# An antibody Fv against the pH 6 antigen of Yersinia pestis

The target is the pH 6 antigen of Yersinia pestis: STVINSKDVSGEVTVKQGNTFHVDFAPNTGEIFAGKQPGDVTMFTLTMGDTAPHGGWRLIPTGDSKGGYMISADGDYVGLYSYMMSWVGIDNNWYINDDSPKDIKDHLYVKAGTVLKPTTYKFTGRVEEYVF

The starting Fv, numbered sequentially along each chain, is: VH: QVELVQSGAEVKKPGESLKISCKGSGYTFTSYDLGWVRQAPGKGLEWMGIIHPGLSLIRYSPSFQGQVTISADKSISTAYLQWSSLKASDTAMYYCARVLLRPGGLAFDYWGQGTLVTVSS VL: DIALTQPASVSGSPGQSITISCTGTSSDKGRILSVSWYQQHPGKAPKLMIYEVSERPSGVSNRFSGSKSGNTASLTISGLQAEDEADYYCSSKDVRLNIVVFGGGTKLTVL

Modelled complex:
Amino acid sequence: STVINSKDVSGEVTVKQGNTFHVDFAPNTGEIFAGKQPGDVTMFTLTMGDTAPHGGWRLIPTGDSKGGYMISADGDYVGLYSYMMSWVGIDNNWYINDDSPKDIKDHLYVKAGTVLKPTTYKFTGRVEEYVF
Amino acid sequence: QVELVQSGAEVKKPGESLKISCKGSGYTFTSYDLGWVRQAPGKGLEWMGIIHPGLSLIRYSPSFQGQVTISADKSISTAYLQWSSLKASDTAMYYCARVLLRPGGLAFDYWGQGTLVTVSS
Amino acid sequence: DIALTQPASVSGSPGQSITISCTGTSSDKGRILSVSWYQQHPGKAPKLMIYEVSERPSGVSNRFSGSKSGNTASLTISGLQAEDEADYYCSSKDVRLNIVVFGGGTKLTVL
């Protein structure tokens, strides 16, 4: 064979000490405009992780968010979905069985076609880490 | 491809016990809630309760709490509805139905064929 | 408790559009939040036609549509066909009490 091109490659990886139990729940910082949503739109981001042994995680909506809703200042209820977690109808929560030491990074979003008003929407809930 | 196959029709007398079954296939049985719905002859649908086999969670409608037992055997992907002492008023069609994985209400996306239970003296 | 009220019967001719209503009580702050609709032919199990007010499962004709205004959800069937003759049930969940409620059912007759 004849070499016609070549390029040297190299790289580094930094190994860090793992984190203990941690949860970050935050509103989406992108612009969200009122009206009928043309696509799926993230409302909140959720990051949760633990390098210690565990079996899974659940997000439990509380108060007016029971049932998986965010609530507008005007009292309107808007349903949320999760990319990473599954909904449990019996207990009104999301869950994921995952024993990995890596963080789970999830989004709570509204589906395309959802009508949003120019107002504040609130979600309240509790994250639980569990073992089997 | 998702399928819920229920046990066959039953003819019983008042006071007898009964356990009917619902076997799920074509999906991960332990990942979905499964509900039981009653329909008395010529009447509408009534929600009886719900089970999450993977999490071993059970909830009954207030109308049926203490009247029936809901259970599952996840090793064979089967849920059960059980009476210790049947009454004539238990005569009905009984459906199992899978719950769609989404928040808010409970929508039943796949239904078993039904088990007719007849209780007569 | 939430209660869901449906008309006992509705009728229409082939090709017409009809609407079936489902009205909730005020116990859910004057609004029903999530509604599903089921079609049931005689002797058959119910079939999910609409969930989350207006969503159609895969395989359900776009002749079926759902909407909600205040405490009333509606199922609309356009281009009515003979096979649409069935009983229709709405359902919602009382999220406070965590119970599922079905409406009383509506018999649709296609003339």

All structures and binding outcomes described here are computed predictions, not measurements.

## The target loop at G89 and I90

The first design changes D to E at heavy-chain position 33. As long as this mutation is included, the binder is predicted to outbind the starting Fv by a wide margin, and it becomes the incumbent, the best design so far. Aspartate hydrogen-bonds to the backbone of target G89 and rests against I90. Glutamate bonds to the backbone of both residues and packs against both. Its extra methylene probably gives the carboxylate the reach to engage this loop more fully.

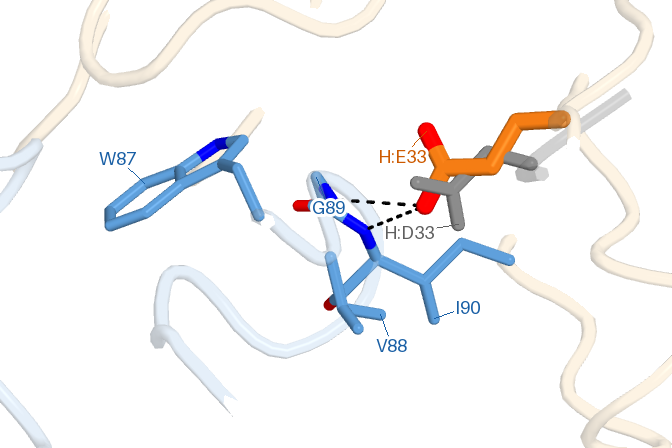
D to E at heavy-chain position 33, with the old side chain gray, the new one orange and target W87, V88, G89 and I90 blue. Only one of the repeated predictions is pictured each time, with dashes for its possible hydrogen bonds; some don't hold up in repeat predictions, and the text doesn't count them.

## The aromatic patch at target Y81, W87 and W94

With P to I at heavy-chain position 103 and R to L at light-chain position 31, predicted affinity falls below the incumbent's. Proline lies against target Y81, W87 and W94. Isoleucine keeps these partners and adds G79 and L80, while the light-chain leucine gives up arginine's contact with target Y77. Wider packing may not make up for proline's rigidity, although the mutations cannot be judged separately.

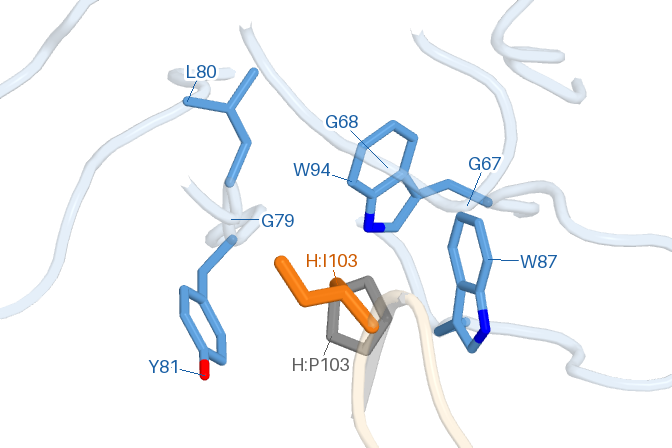
P to I at heavy-chain position 103, beside target G79, L80, Y81, W87 and W94.

When you put P to Y at heavy-chain position 103 and G to M at heavy-chain position 104 into the incumbent, modelled affinity drops. Tyrosine only grazes target W87. Methionine takes over the aromatic patch, but glycine's backbone hydrogen bonds to target G67 and Y69 disappear. Covering the same surface from a neighbouring position seems a poor substitute for the original arrangement.

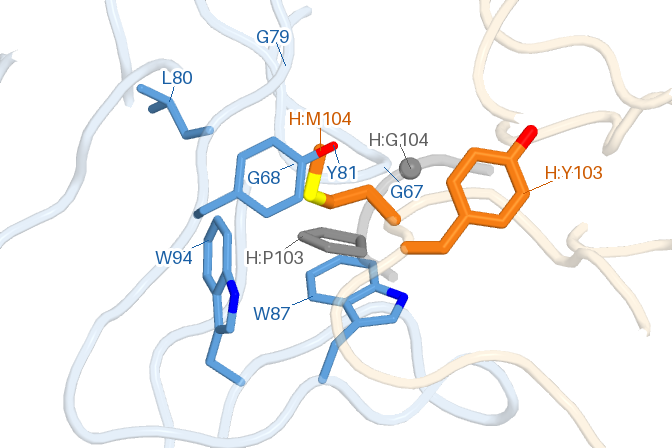
P to Y at heavy-chain position 103 and G to M at 104, with target G67, Y81, W87 and W94.

## The flanks of the interface

The design with R to I at light-chain position 31 and E to K at light-chain position 55 is expected to bind about as well as the incumbent, which stays. Contact with target Y77 goes, the new lysine sits near the like-charged target K111, and light-chain E52 loses its bonds to target Y81 and K111. These changes look unfavorable, so the contacts do not explain the tolerance.

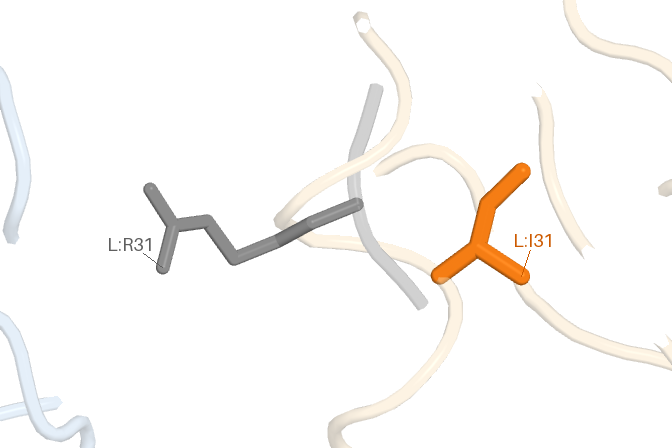
R to I at light-chain position 31, with the old binder overlaid on the new pose and no target residue near enough to draw.

For L to I at heavy-chain position 57, the prediction is weaker binding than the incumbent's. Leucine touches target I90, whereas isoleucine meets D91. Heavy-chain W47 gains contact with target I90, but heavy-chain E33 stops packing there and heavy-chain L55 leaves target V88. Branching closer to the backbone appears to disturb the fit around these nonpolar residues.

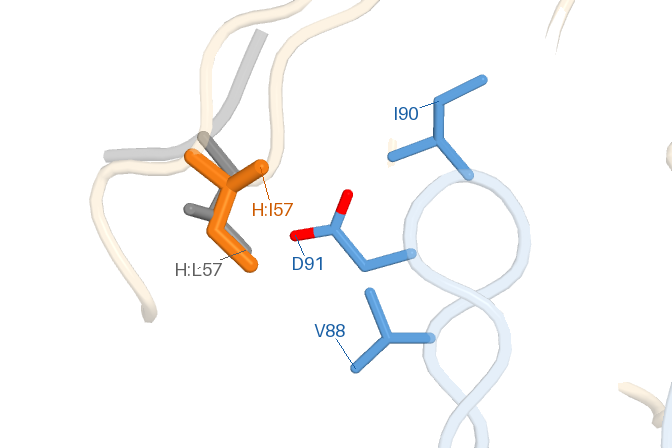
L to I at heavy-chain position 57, near target V88, I90 and D91.

## Heavy-chain CDR3 and its light-chain neighbours

The next design combines P to W at heavy-chain position 103, E to D at light-chain position 52 and N to Y at light-chain position 98. As long as these are included, the binder is predicted to fall far short of the incumbent. No reliable pose emerges, so the new contacts are unknown. The mutations put at risk proline's aromatic packing, glutamate's bonds to target Y81 and K111, and asparagine's bond to the backbone of target I90.

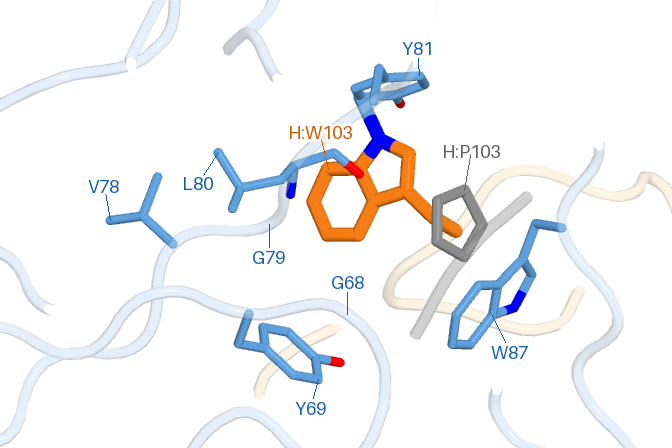
P to W at heavy-chain position 103, with target Y69, G79, L80, Y81 and W87.

With P to S at heavy-chain position 103, G to S at heavy-chain position 104 and S to I at light-chain position 34, computed affinity falls steeply, and the binder cannot be placed with confidence. In the incumbent, light-chain S34 only brushes target Y69, while the heavy-chain pair supplies aromatic packing and backbone hydrogen bonds. Small polar serines plausibly offer the rings too little surface, though the bulkier isoleucine could also interfere.

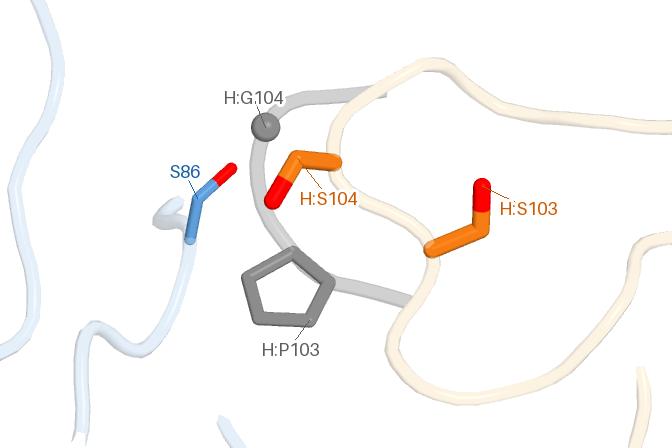
P to S at heavy-chain position 103 and G to S at 104, with target S86 and the old binder overlaid on the new pose.

When you put P to G at heavy-chain position 103 and G to A at heavy-chain position 104 into the incumbent, predicted affinity declines. Glycine merely skims the rings that proline presses against. Alanine keeps the backbone bond to target Y69 and packs against Y69 and G79, but loses the bond to G67. A more flexible loop with less aromatic contact is a likely cause.

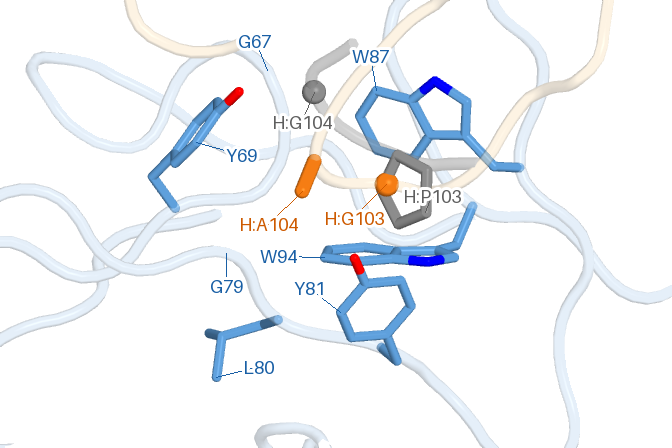
P to G at heavy-chain position 103 and G to A at 104, among target G67, Y69, Y81, W87 and W94.

The design carrying R to L at heavy-chain position 102, G to I at heavy-chain position 104 and R to V at light-chain position 31 is expected to bind far more weakly than the incumbent. Leucine removes a positive charge near target K111 but forfeits packing against Y81, and valine leaves target Y77. Isoleucine preserves glycine's backbone bonds and adds contact with target Y69, G79 and Y81. Neither the charge relief nor the added packing seems to offset the losses, which include the contact of heavy-chain R59 with target I90.

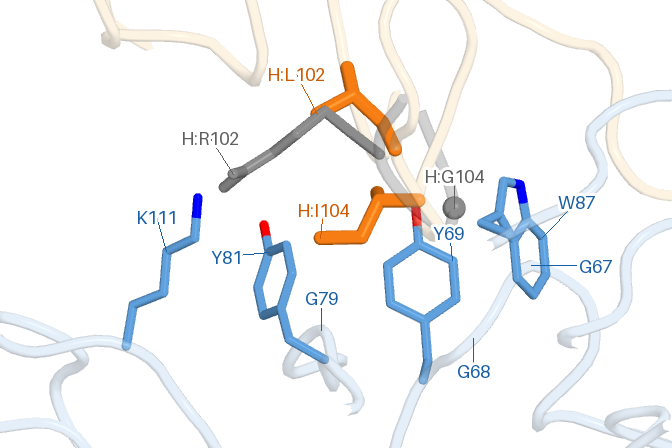
R to L at heavy-chain position 102 and G to I at 104, with target G67, Y69, Y81, W87 and K111.

For L to N at heavy-chain position 101 together with L to A at heavy-chain position 106, the prediction is improved binding, and both mutations pass into the new incumbent. The contacts do not account for the gain: residue 101 still only grazes target W87, and residue 106 has no lasting target partner before or after. Removing underused hydrophobic bulk may help the loop settle.

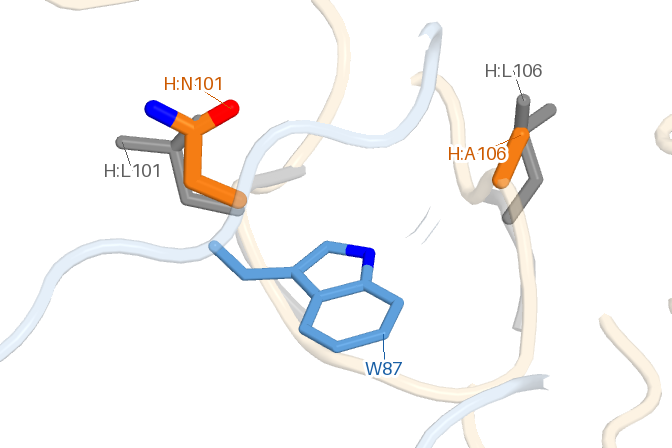
L to N at heavy-chain position 101 and L to A at 106, with target W87.

Another design brings together G to P at heavy-chain position 104, V to Q at light-chain position 95 and R to K at light-chain position 96. As long as these are included, the binder is predicted to outbind the incumbent, and all three are carried forward. Proline exchanges glycine's backbone bonds to target G67 and Y69 for a bond to W87. Glutamine loosens valine's hold on target K66, G67 and N92, and light-chain residue 96 remains without a steady partner.

Elsewhere, heavy-chain N101 gains a hydrogen bond to target S86, as does heavy-chain H52 to target Y95. Consecutive prolines may stiffen the loop in a shape that suits the target's S86–W87 strand, but no single mutation can be credited.

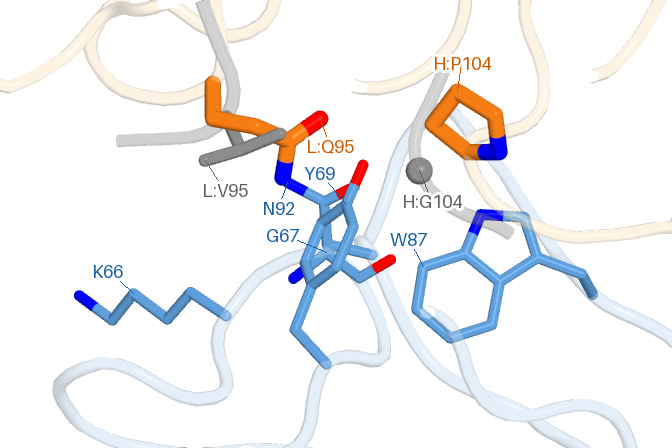
G to P at heavy-chain position 104 and V to Q at light-chain position 95, with target K66, G67, Y69, W87 and N92.

## Around target V88 and I90

With L to F at heavy-chain position 57, modelled affinity falls far below that of the new incumbent. Phenylalanine leaves target I90 for V88 and D91, and heavy-chain L55 loses its contact with target V88. Farther off, heavy-chain N101 loses its bond to target S86 and heavy-chain P103 its packing against target W87. Both isoleucine and phenylalanine thus slip off I90, suggesting that this site needs leucine's shape as well as its hydrophobicity.

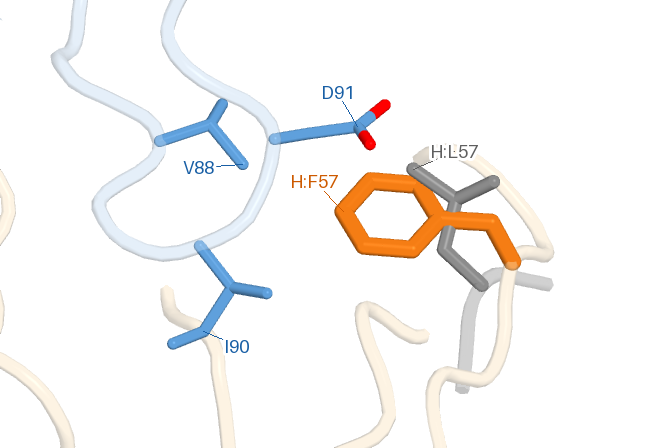
L to F at heavy-chain position 57, near target V88, I90 and D91.

When you put E to W at heavy-chain position 33 into the incumbent, predicted affinity drops sharply, and no dependable pose is found. Glutamate fits against target V88 and I90 while bonding to the backbone of G89 and I90. An indole cannot accept hydrogen bonds as a carboxylate does, and is probably too large for the space.

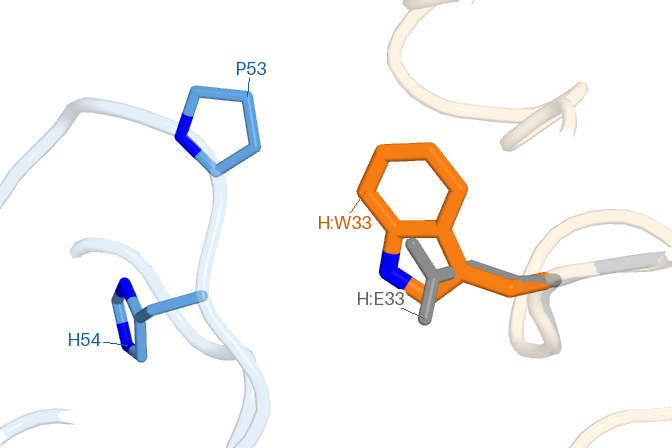
E to W at heavy-chain position 33, with target P53 and H54 and the old binder overlaid on the new pose.

The design with I to F at heavy-chain position 58, R to I at heavy-chain position 59 and N to L at light-chain position 98 is expected to bind much more weakly than the incumbent. Heavy-chain residue 58 stays marginal, while residue 59 largely withdraws from target I90. The light-chain leucine touches target K66 but cannot reproduce asparagine's bonds to the backbone of G89 and I90. Losing both packing and polar recognition of this loop probably explains the result.

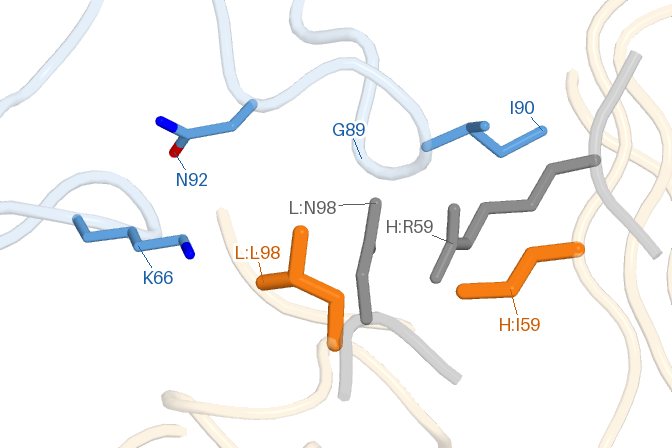
R to I at heavy-chain position 59 and N to L at light-chain position 98, with target K66, G89, I90 and N92.

## Target Y81 and the surrounding surface

For H to N at heavy-chain position 52 with R to W at heavy-chain position 102, the prediction is greatly weakened binding. The shorter asparagine loses histidine's packing against target V88 and its hydrogen bond to Y95. Tryptophan makes a backbone bond to target W87 but gives up arginine's contacts with Y81 and Y109. Separate parts of the interface suffer, and either could dominate.

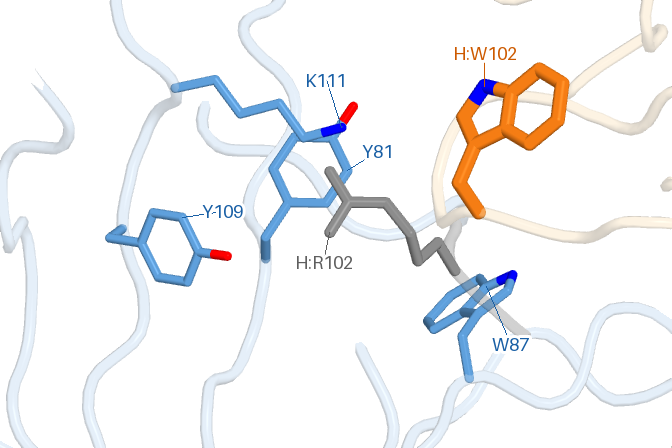
R to W at heavy-chain position 102, with target Y81, W87, Y109 and K111.

The next design combines N to P at heavy-chain position 101, R to W at heavy-chain position 102 and K to R at light-chain position 93. As long as these are included, the binder is predicted to trail the incumbent by a long way. Proline keeps the backbone bond to target W87 but loses S86. Tryptophan lies against target Y81 without bonding to Y109, and the light-chain arginine holds target G89 but not N92. Each mutation sacrifices a side-chain hydrogen bond, which suggests that these bonds matter collectively.

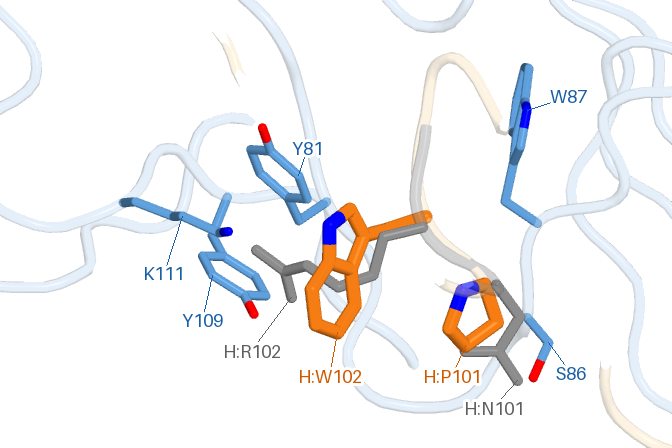
N to P at heavy-chain position 101 and R to W at 102, with target Y81, S86, W87, Y109 and K111.

With K to Y at light-chain position 29, computed affinity stays about where it is, and the incumbent is retained. Neither side chain makes lasting contact with the target, which probably explains why the change of charge and shape matters so little.

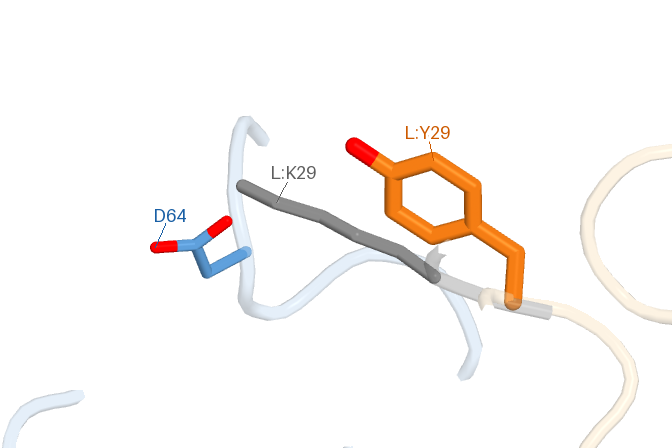
K to Y at light-chain position 29, with target D64.

When you put P to K at heavy-chain position 103 and N to K at light-chain position 98 into the incumbent, predicted affinity falls markedly. The heavy-chain lysine lies along target G79, L80 and Y81 and bonds to the L80 backbone, but abandons W87 and W94. The light-chain lysine touches target N92 in place of asparagine's bonds to the G89–I90 backbone. Long, charged side chains seem ill suited to replacing this pair of compact residues.

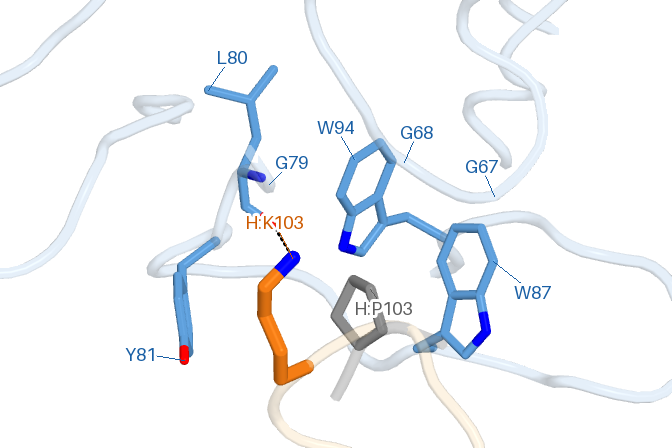
P to K at heavy-chain position 103, beside target G79, L80, Y81, W87 and W94.

The design with E to W at heavy-chain position 33, P to F at heavy-chain position 104 and E to M at light-chain position 52 is expected to bind far more weakly than the incumbent. Its pose is too uncertain for contacts to be assigned. It removes the carboxylates that engage the target's G89–I90 backbone and K111, along with the proline whose backbone bonds to target W87. The tryptophan mutation is severely damaging on its own, so this result says little about the other two.

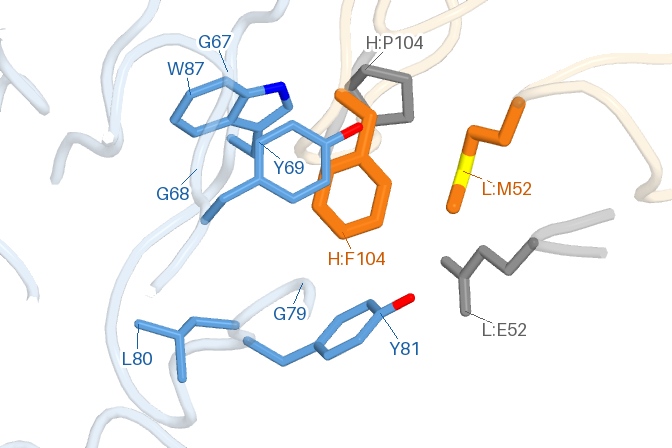
P to F at heavy-chain position 104 and E to M at light-chain position 52, with target G67, Y69, Y81 and W87.

## The interface as a whole

The best design overall carries D to E at position 33, L to N at 101, G to P at 104 and L to A at 106 in the heavy chain, with V to Q at position 95 and R to K at 96 in the light chain. It is predicted to bind far better than the starting Fv, and its interface is modelled with confidence.

Its sequence is: VH: QVELVQSGAEVKKPGESLKISCKGSGYTFTSYELGWVRQAPGKGLEWMGIIHPGLSLIRYSPSFQGQVTISADKSISTAYLQWSSLKASDTAMYYCARVLNRPPGAAFDYWGQGTLVTVSS VL: DIALTQPASVSGSPGQSITISCTGTSSDKGRILSVSWYQQHPGKAPKLMIYEVSERPSGVSNRFSGSKSGNTASLTISGLQAEDEADYYCSSKDQKLNIVVFGGGTKLTVL

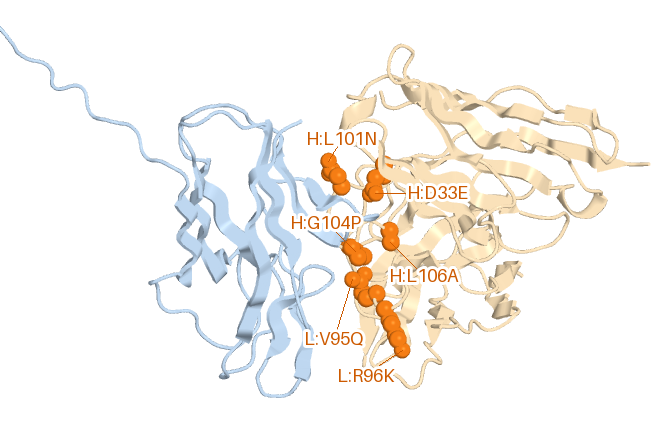
The whole final complex, with the target pale blue, the binder pale orange and the side chains that differ from the start as orange spheres.

The predictions favor a binder that hydrogen-bonds to the target's G89–I90 backbone while enclosing the side chains of V88 and I90. Glutamate at heavy-chain position 33 and leucine at heavy-chain position 57 have the clearest support, since both are tested by single mutations. Light-chain K93 and N98 add polar contacts to that backbone, and heavy-chain I50, H52, L55 and R59 complete the packing.

At the aromatic patch, the predictions favor a compact and presumably stiff heavy-chain loop: asparagine at 101 for target S86, arginine at 102 for target Y81 and Y109, and proline at 103 against the rings. Heavy-chain position 104 accepts glycine or proline, with proline in the best design. These preferences rest on combined mutations and are less certain individually. Nearby, light-chain L33 covers target Y69 and Y77, and light-chain E52 and E55 pair with target K111.

The predictions argue against tryptophan at heavy-chain position 33, isoleucine or phenylalanine at heavy-chain position 57, and combinations that replace heavy-chain R102, heavy-chain P103 or light-chain N98. Light-chain positions 29, 31 and 55 appear more permissive. Across the site, they favor side chains of matching reach and shape that preserve hydrogen bonds over added hydrophobic bulk.